# Mutating a minibinder against a Halomonas DUF3617 protein

The starting design was a 78-residue minibinder with two helices joined by a loop. Its target was a DUF3617 domain-containing protein from Halomonas, possibly represented by just one domain.

Target sequence: MIFRSLLYAAAVALPLSVWAQAPNLTPGEWEFVTKTTVEGDVPIPEETQTNRECLTQEVLNEANEGLIQEEEGCKVLEQNASSDAMNYRMVCMGEGGEAIIVGDMQYMVDRAKGTMQVETTTPMGDMTMNTMIDGRRMGDC

Starting binder sequence: GKKKKKKKKDGKKKEEEELKEKLAEKLLRLLKQMREPLKDYNEAQKKSKSSKNSPSGFSFFRQLIKLYVKLVEELLKP

The predicted pose of the binder on its target:
Amino acid sequence: MIFRSLLYAAAVALPLSVWAQAPNLTPGEWEFVTKTTVEGDVPIPEETQTNRECLTQEVLNEANEGLIQEEEGCKVLEQNASSDAMNYRMVCMGEGGEAIIVGDMQYMVDRAKGTMQVETTTPMGDMTMNTMIDGRRMGDC
Amino acid sequence: GKKKKKKKKDGKKKEEEELKEKLAEKLLRLLKQMREPLKDYNEAQKKSKSSKNSPSGFSFFRQLIKLYVKLVEELLKP
């Protein structure tokens, strides 16, 4: 029965990169809160964003592979990922200057915490933006 | 002398403060503009939960990085 062999082959092919690289997070309904601040003398109010997302095991199995993609104007200089953490560094070049984006995440089962830092150099001045990312599992989807 | 150096420092300091304020206003505007794409992403996620067209991994986190790249690109414009 060729049909049965195809079903088993599809199930087996799934874990090629997953064993070492899937985030150690429990599937479920997650809430991610980001808080962005800007360093400097000029007061900028903290910017807060909240998002809820259902993370399935299927999504988690691909999380570290597809997380960082090169975008126009930016290059990925470094990225590392494991079941416990990830980090990355990007450089963006524009007509008005350059920026370096550095980020990390820690995967802690029912919590995920990370940071993102953007350092820019422009004719208007230098700017450092910091984002804190805090994820918590709220329950089942 | 000293009077000239103070005048030069005061002028440079005021110019730097004005540039920092312009940068801060531009950044705040860009951060507010990120709210709509994140809201649209959440609505699109609910409507088109097709497995093939969904971004892999942390969909929220990937969208956040894309928005920050767009923010940086706008910030780096003259």

All structures and binding effects described here were computed with a model, not measured.

The binder's first helix lay along the target from M124 and D41 to N51, forming salt bridges through its K20 and R35. In the binder's loop, F58 rested against target L25, L55, L67 and Y107. The second helix set F60, F61, Y68, V72 and L76 against a largely hydrophobic surface running from target F32 to the region around C92. Each variant added its mutations to the running best and was compared with it.

## K39N, F61I and Y68H

The predicted effect of K39N, F61I and Y68H on affinity was beneficial. Binder N39 made a hydrogen bond to target Q49, where lysine had found no stable partner. The smaller I61 traded phenylalanine's contacts for target F32. H68 lost the hydrogen bond to target T36 but kept the one to T131, along with packing on M116 and M129. No mutation could be credited alone, and all three were carried forward.

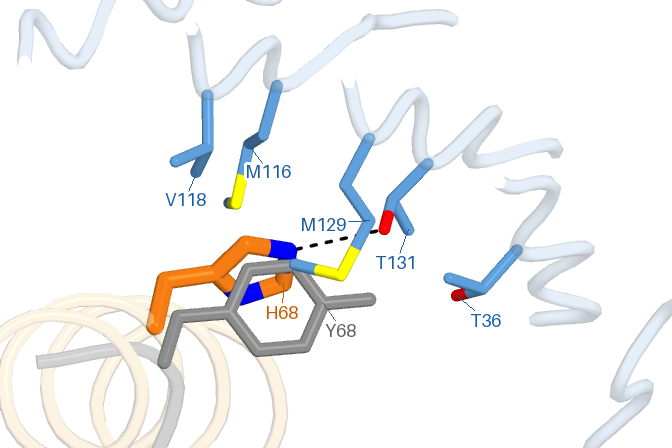
Y68H is shown with the old side chain in gray, the new one in orange and target T36, M116, M129 and T131 in blue. Each close-up shows one of several predicted models, with close polar atoms joined by dashes; the description keeps to bonds found in a majority of the models.

## L38I, F58I and L75A

With L38I, F58I and L75A, predicted binding was far worse than that of the running best. Binder I58 kept only target L55 and A63 from phenylalanine's broad patch, and A75 remained peripheral. I38 shifted from target Q49 to N51, while binder N39 and N42 lost their hydrogen bonds, suggesting a disturbed first helix.

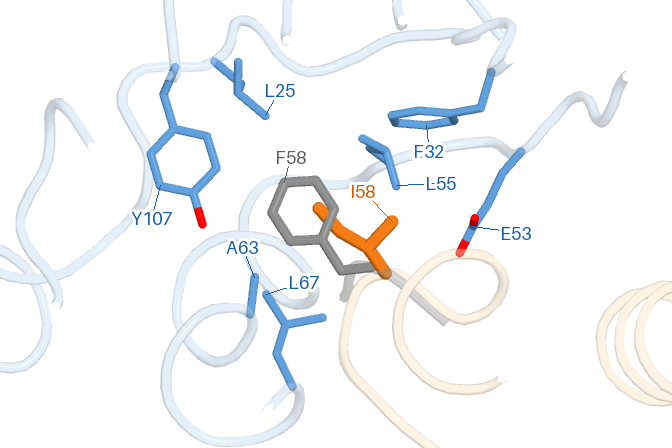
F58I is shown with target L25, F32, L55, A63 and Y107.

## L31M, R35G and K77R

As far as modelled binding went, L31M, R35G and K77R were neutral, and they were not kept. The flexible binder M31 settled against target T36, V38, I44 and E47, possibly offsetting the salt bridge to E47 that glycine removed. R77 found no lasting partner.

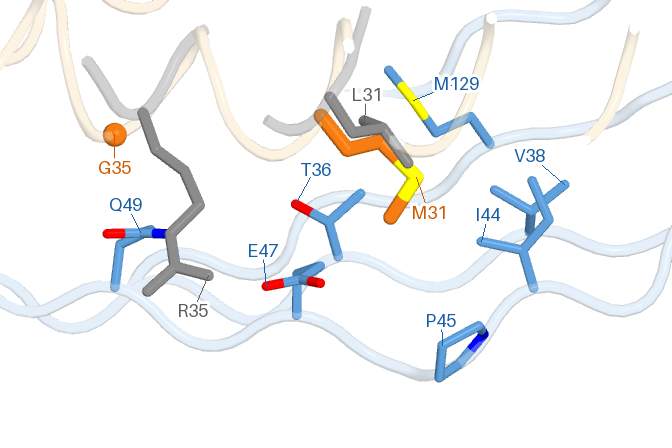
L31M and R35G are shown with target T36, V38, I44 and E47.

## A24E, L64K and H68Y

The model flagged A24E, L64K and H68Y as an affinity loss. Binder E24 touched target V42, and Y68 regained its hydrogen bond to T36. K64, however, left target M116 and I133 for T34. Placing a charge where leucine had met hydrophobic side chains was a plausible cost.

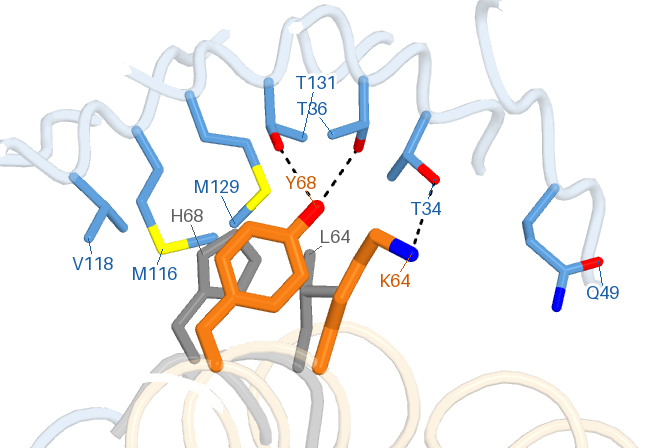
H68Y and L64K are shown with target T34, T36, M116 and T131.

## K20P, N42V and L75Y

Next came K20P, N42V and L75Y, which diminished predicted binding. Binder Y75 added packing against target T120 and M127, but P20 lost the salt bridge to D41 and V42 could not replace asparagine's hydrogen bond to N51. Proline, which lacks a backbone NH, may also have strained the helix.

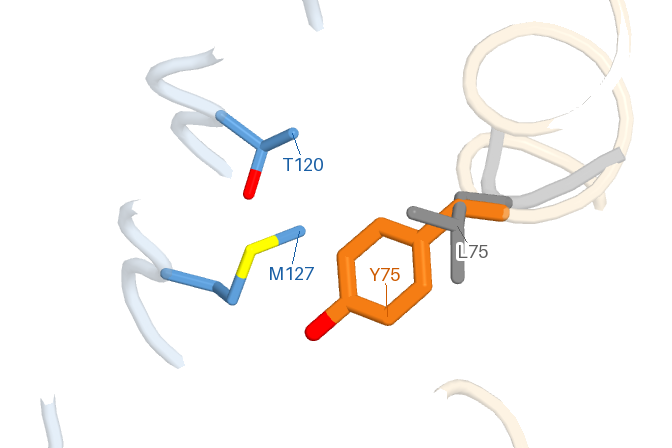
L75Y is shown with target T120 and M127.

## G57F, F60T and L71I

No effect on affinity was expected from G57F, F60T and L71I, and the running best stayed. Binder T60 and I71 lost their contacts, while F57 reached target F32, M105 and I133 and hydrogen-bonded to E53 through its backbone. The new ring apparently stood in for the one removed.

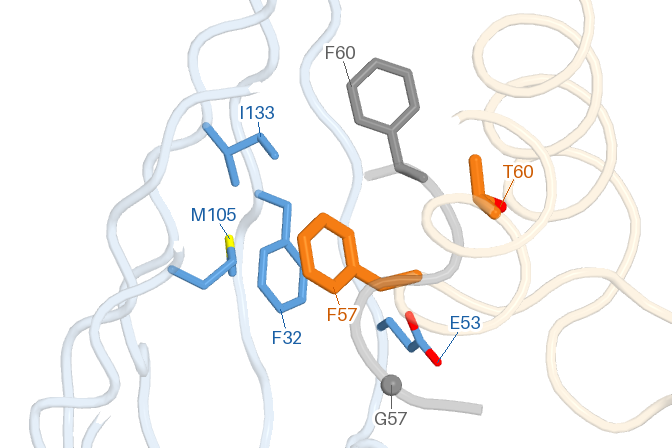
G57F and F60T are shown with target F32, E53, M105 and I133, the old binder laid onto the new pose.

## H68L, V72Y and L76T

Predicted binding after H68L, V72Y and L76T was far worse than that of the running best. The model could not place the binder reliably, so explanations rested on the old contacts. Binder V72 had nestled among target C92, A99, I101 and V118, where tyrosine may not fit. Leucine at 68 could not hydrogen-bond to target T131, and threonine at 76 offered less hydrophobic surface.

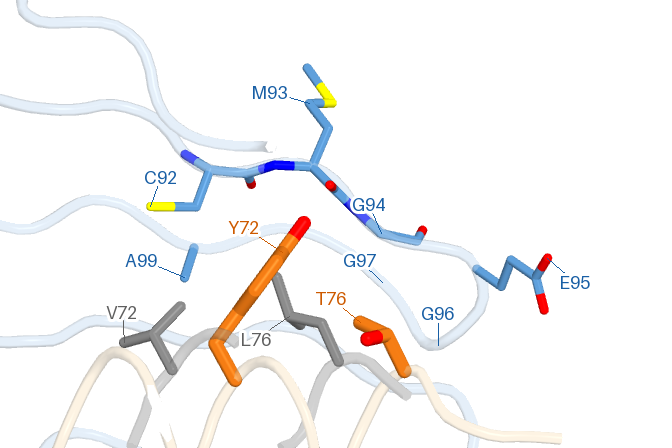
L76T and V72Y are shown near target C92, M93, G97 and A99, the variant laid onto the earlier design's pose.

## L19F, P55I and I61F

For binding the target, L19F, P55I and I61F were predicted to be detrimental. Binder F19 still met target M124, and I55 made no stable contact. F61 reached target L67, M86, M105, M116 and I133, yet first-helix contacts with Q49 and N51 were lost. Richer packing at one position did not ensure a better design.

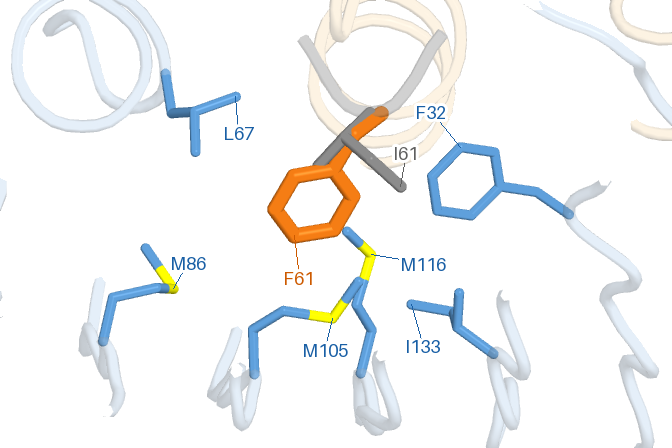
I61F is shown with target F32, L67, M86, M105 and I133.

## L38R, F58K and I65T

L38R, F58K and I65T were flagged as a predicted affinity loss. Binder K58 left the hydrophobic patch, and R38 moved from target Q49 to R52, a residue of like charge. T65 gained a hydrogen bond to target Y88 but lost M116. Binder N39 and N42 again lost their hydrogen bonds.

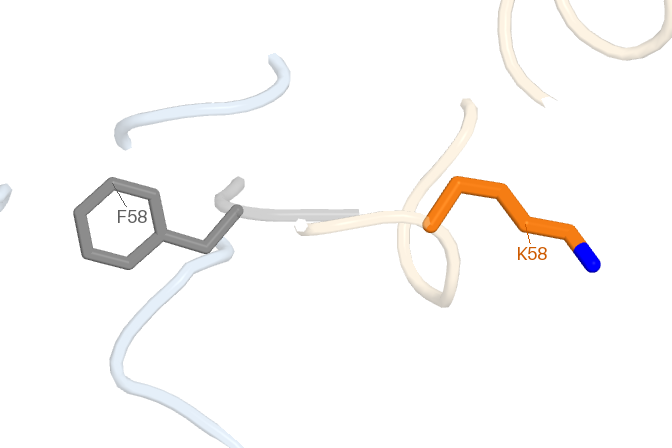
F58K is shown with the old binder laid onto the new pose and no target residue close enough to draw.

## S59G, F60I and L76M

When S59G, F60I and L76M were examined, modelled binding was essentially unaffected, and they were set aside. Binder G59 and I60 kept their backbone hydrogen bonds to target E53, and I60 still covered F32 and N51. M76 shifted toward target A99 and T120 while retaining backbone bonds to E95 and G96. Such bonds need no particular side chain, which may explain the tolerance.

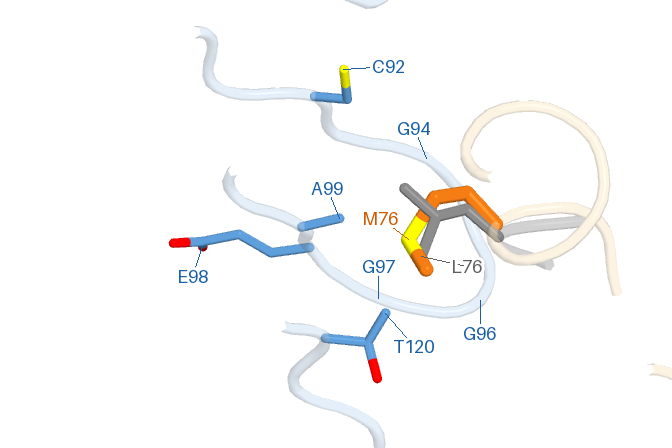
L76M is shown with target C92, G96, G97, A99 and T120.

## L19F, A24P and R62V

The computed effect of L19F, A24P and R62V on affinity was detrimental. Binder V62 still touched target L67 but could not reproduce arginine's hydrogen bonds to the backbone of target E62, A63, E65 and G66. P24 packed against target V42 and I44, though nearby binder K20 lost D41 and F19 lost M124.

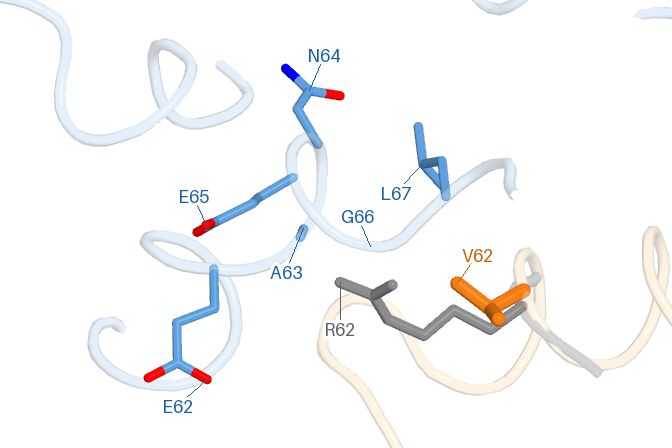
R62V is shown with target E62, A63, E65, G66 and L67.

## I61F, R62W and K77S

With I61F, R62W and K77S, binding was expected to be worse than that of the running best. Like valine, binder W62 kept target L67 but lost the bonds to the target backbone. F61 again packed broadly while first-helix contacts with target Q49 and N51 were lost. S77 had no stable partner.

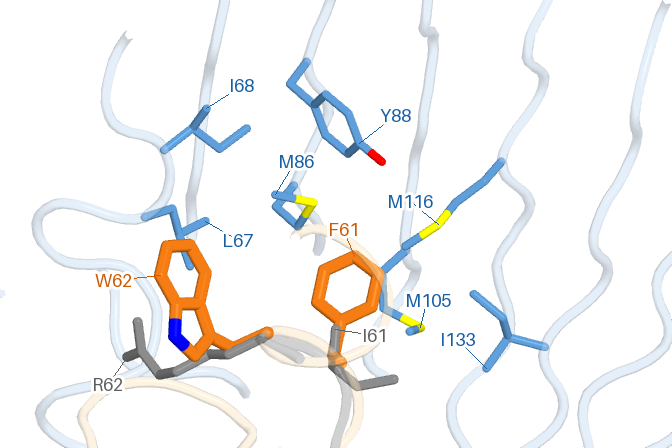
R62W and I61F are shown with target L67, M86, M105, M116 and I133.

## L19M, N39Y and V72F

As far as predicted binding went, L19M, N39Y and V72F were strongly detrimental. No dependable placement emerged, leaving the new contacts unknown. This was the second such result with an aromatic ring at binder position 72, suggesting crowding, although replacing N39, the partner of target Q49, could also have contributed.

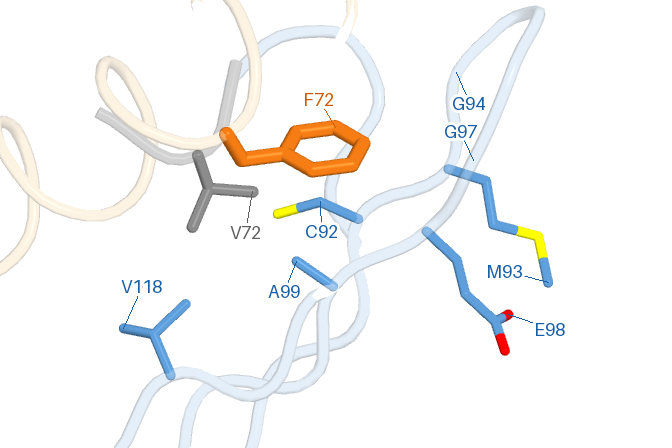
V72F is shown with target C92, G97, A99 and V118.

## K20H, Y41F and F58Y

The model flagged K20H, Y41F and F58Y as an affinity gain, and they became part of the running best. Binder F41 packed against target E53, a contact tyrosine had not held. H20 stayed beside target D41 without the salt bridge, and Y58 left the hydrophobic patch, only grazing E53 and V59. These contacts explained the gain poorly, but indicated that filling that patch was not essential.

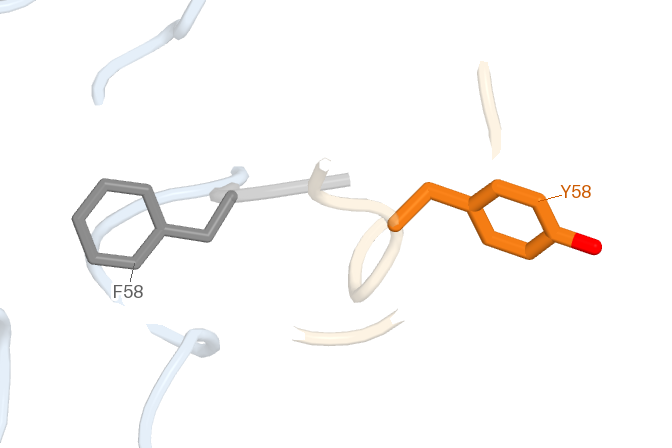
F58Y is shown with the old binder laid onto the new pose and no target residue near enough to draw.

## N42H, E73H and L76Y

The combination of N42H, E73H and L76Y greatly diminished predicted binding. Binder H73 removed a like-charge pairing with target E71, but H42 lost N51 and R52. The bulky Y76 moved toward target T120 and T122, giving up C92, M93 and the backbone bond to G96. New hydrogen bonds from H73 and Y76 apparently could not compensate.

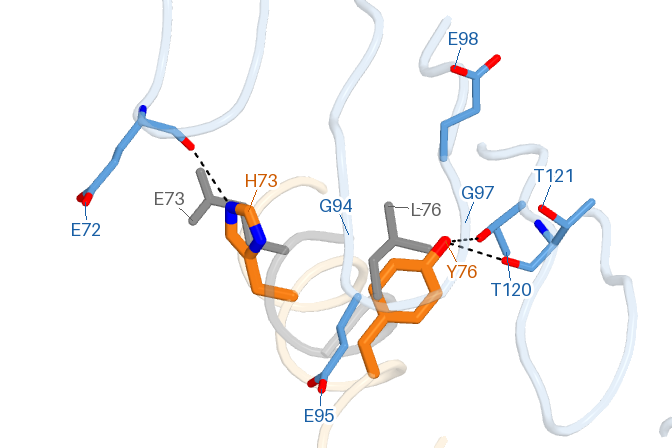
L76Y and E73H are shown with target E72, G94, G97, T120 and T121.

## S59N, I65V and H68V

The expected effect of S59N, I65V and H68V on affinity was detrimental. Binder N59 only brushed the surface, the shorter V65 lost target Y88 and M116, and V68 lost the hydrogen bond to T131. Both valines probably left the center of the interface less well filled.

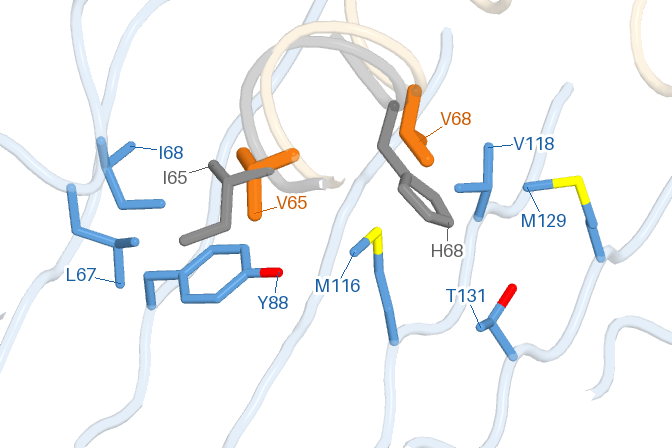
H68V and I65V are shown with target I68, Y88, M116 and T131.

## L31A, N39Q and F60Y

Modelled binding after L31A, N39Q and F60Y was far worse than that of the running best. Binder Y60 kept its contacts and added a hydrogen bond to target T34, but Q39 lost Q49. A31 met target E47 and Q49, while binder L23 and L28 lost hydrophobic partners. The small alanine may have let the first helix shift.

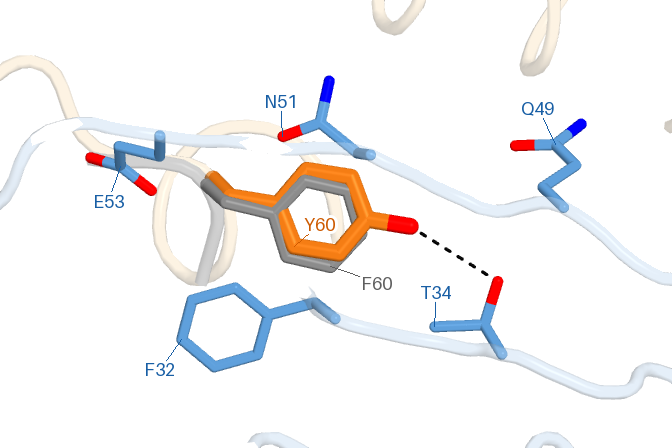
F60Y is shown with target F32, T34, N51 and E53.

## L28R, R62Q and L71F

For binding the target, L28R, R62Q and L71F were predicted to be beneficial, and all were kept. Binder F71 contacted target M127 as well as M129, and aromatic rings generally pack well against methionine. Q62 preserved hydrogen bonds to the backbone of target E62 and A63, which valine and tryptophan had lost. R28 only skimmed target I44.

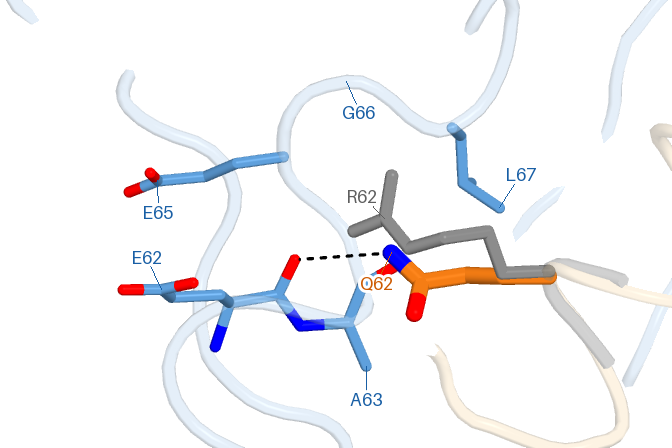
R62Q is shown with target E62, A63, E65, G66 and L67.

## The final design

That last variant was the overall best, with a confidently modelled interface and far better predicted binding than the start. It carried K20H, L28R, K39N, Y41F, F58Y, F61I, R62Q, Y68H and L71F.

Final binder sequence: GKKKKKKKKDGKKKEEEELHEKLAEKLRRLLKQMREPLNDFNEAQKKSKSSKNSPSGYSFIQQLIKLHVKFVEELLKP

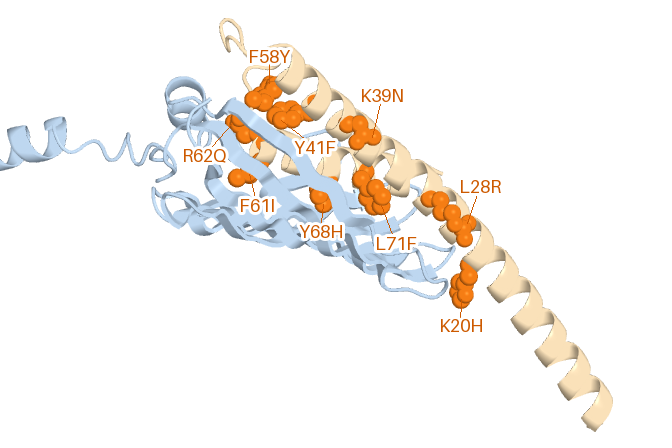
The final complex is shown with the target in pale blue, the binder in pale orange and side chains that differ from the start as orange spheres.

## What this target wants from a binder

Because mutations came in groups, these preferences are inferences. On the binder's second helix, the predictions favor hydrophobic side chains of suitable size: isoleucine at 61 against target F32 and M105, leucine at 64 and isoleucine at 65 against M116, and phenylalanine at 71 against M127 and M129. Position 72 suits a compact valine, and 76 a leucine or methionine that preserves backbone bonds to target E95 and G96.

The predictions also favor well-placed polar groups: histidine at binder 68 for target T131, glutamine or arginine at 62 for the backbone around target A63, and asparagines at 39 and 42 for target Q49, N51 and R52. On the first helix, they favor leucine at 38 and phenylalanine at 41, beside target Q49 and E53.

The changes to avoid, as far as the predictions show, are aromatics at binder 72, tyrosine or threonine at 76, lysine at 64, hydrophobic residues at 62, smaller residues at 65 and prolines in the first helix.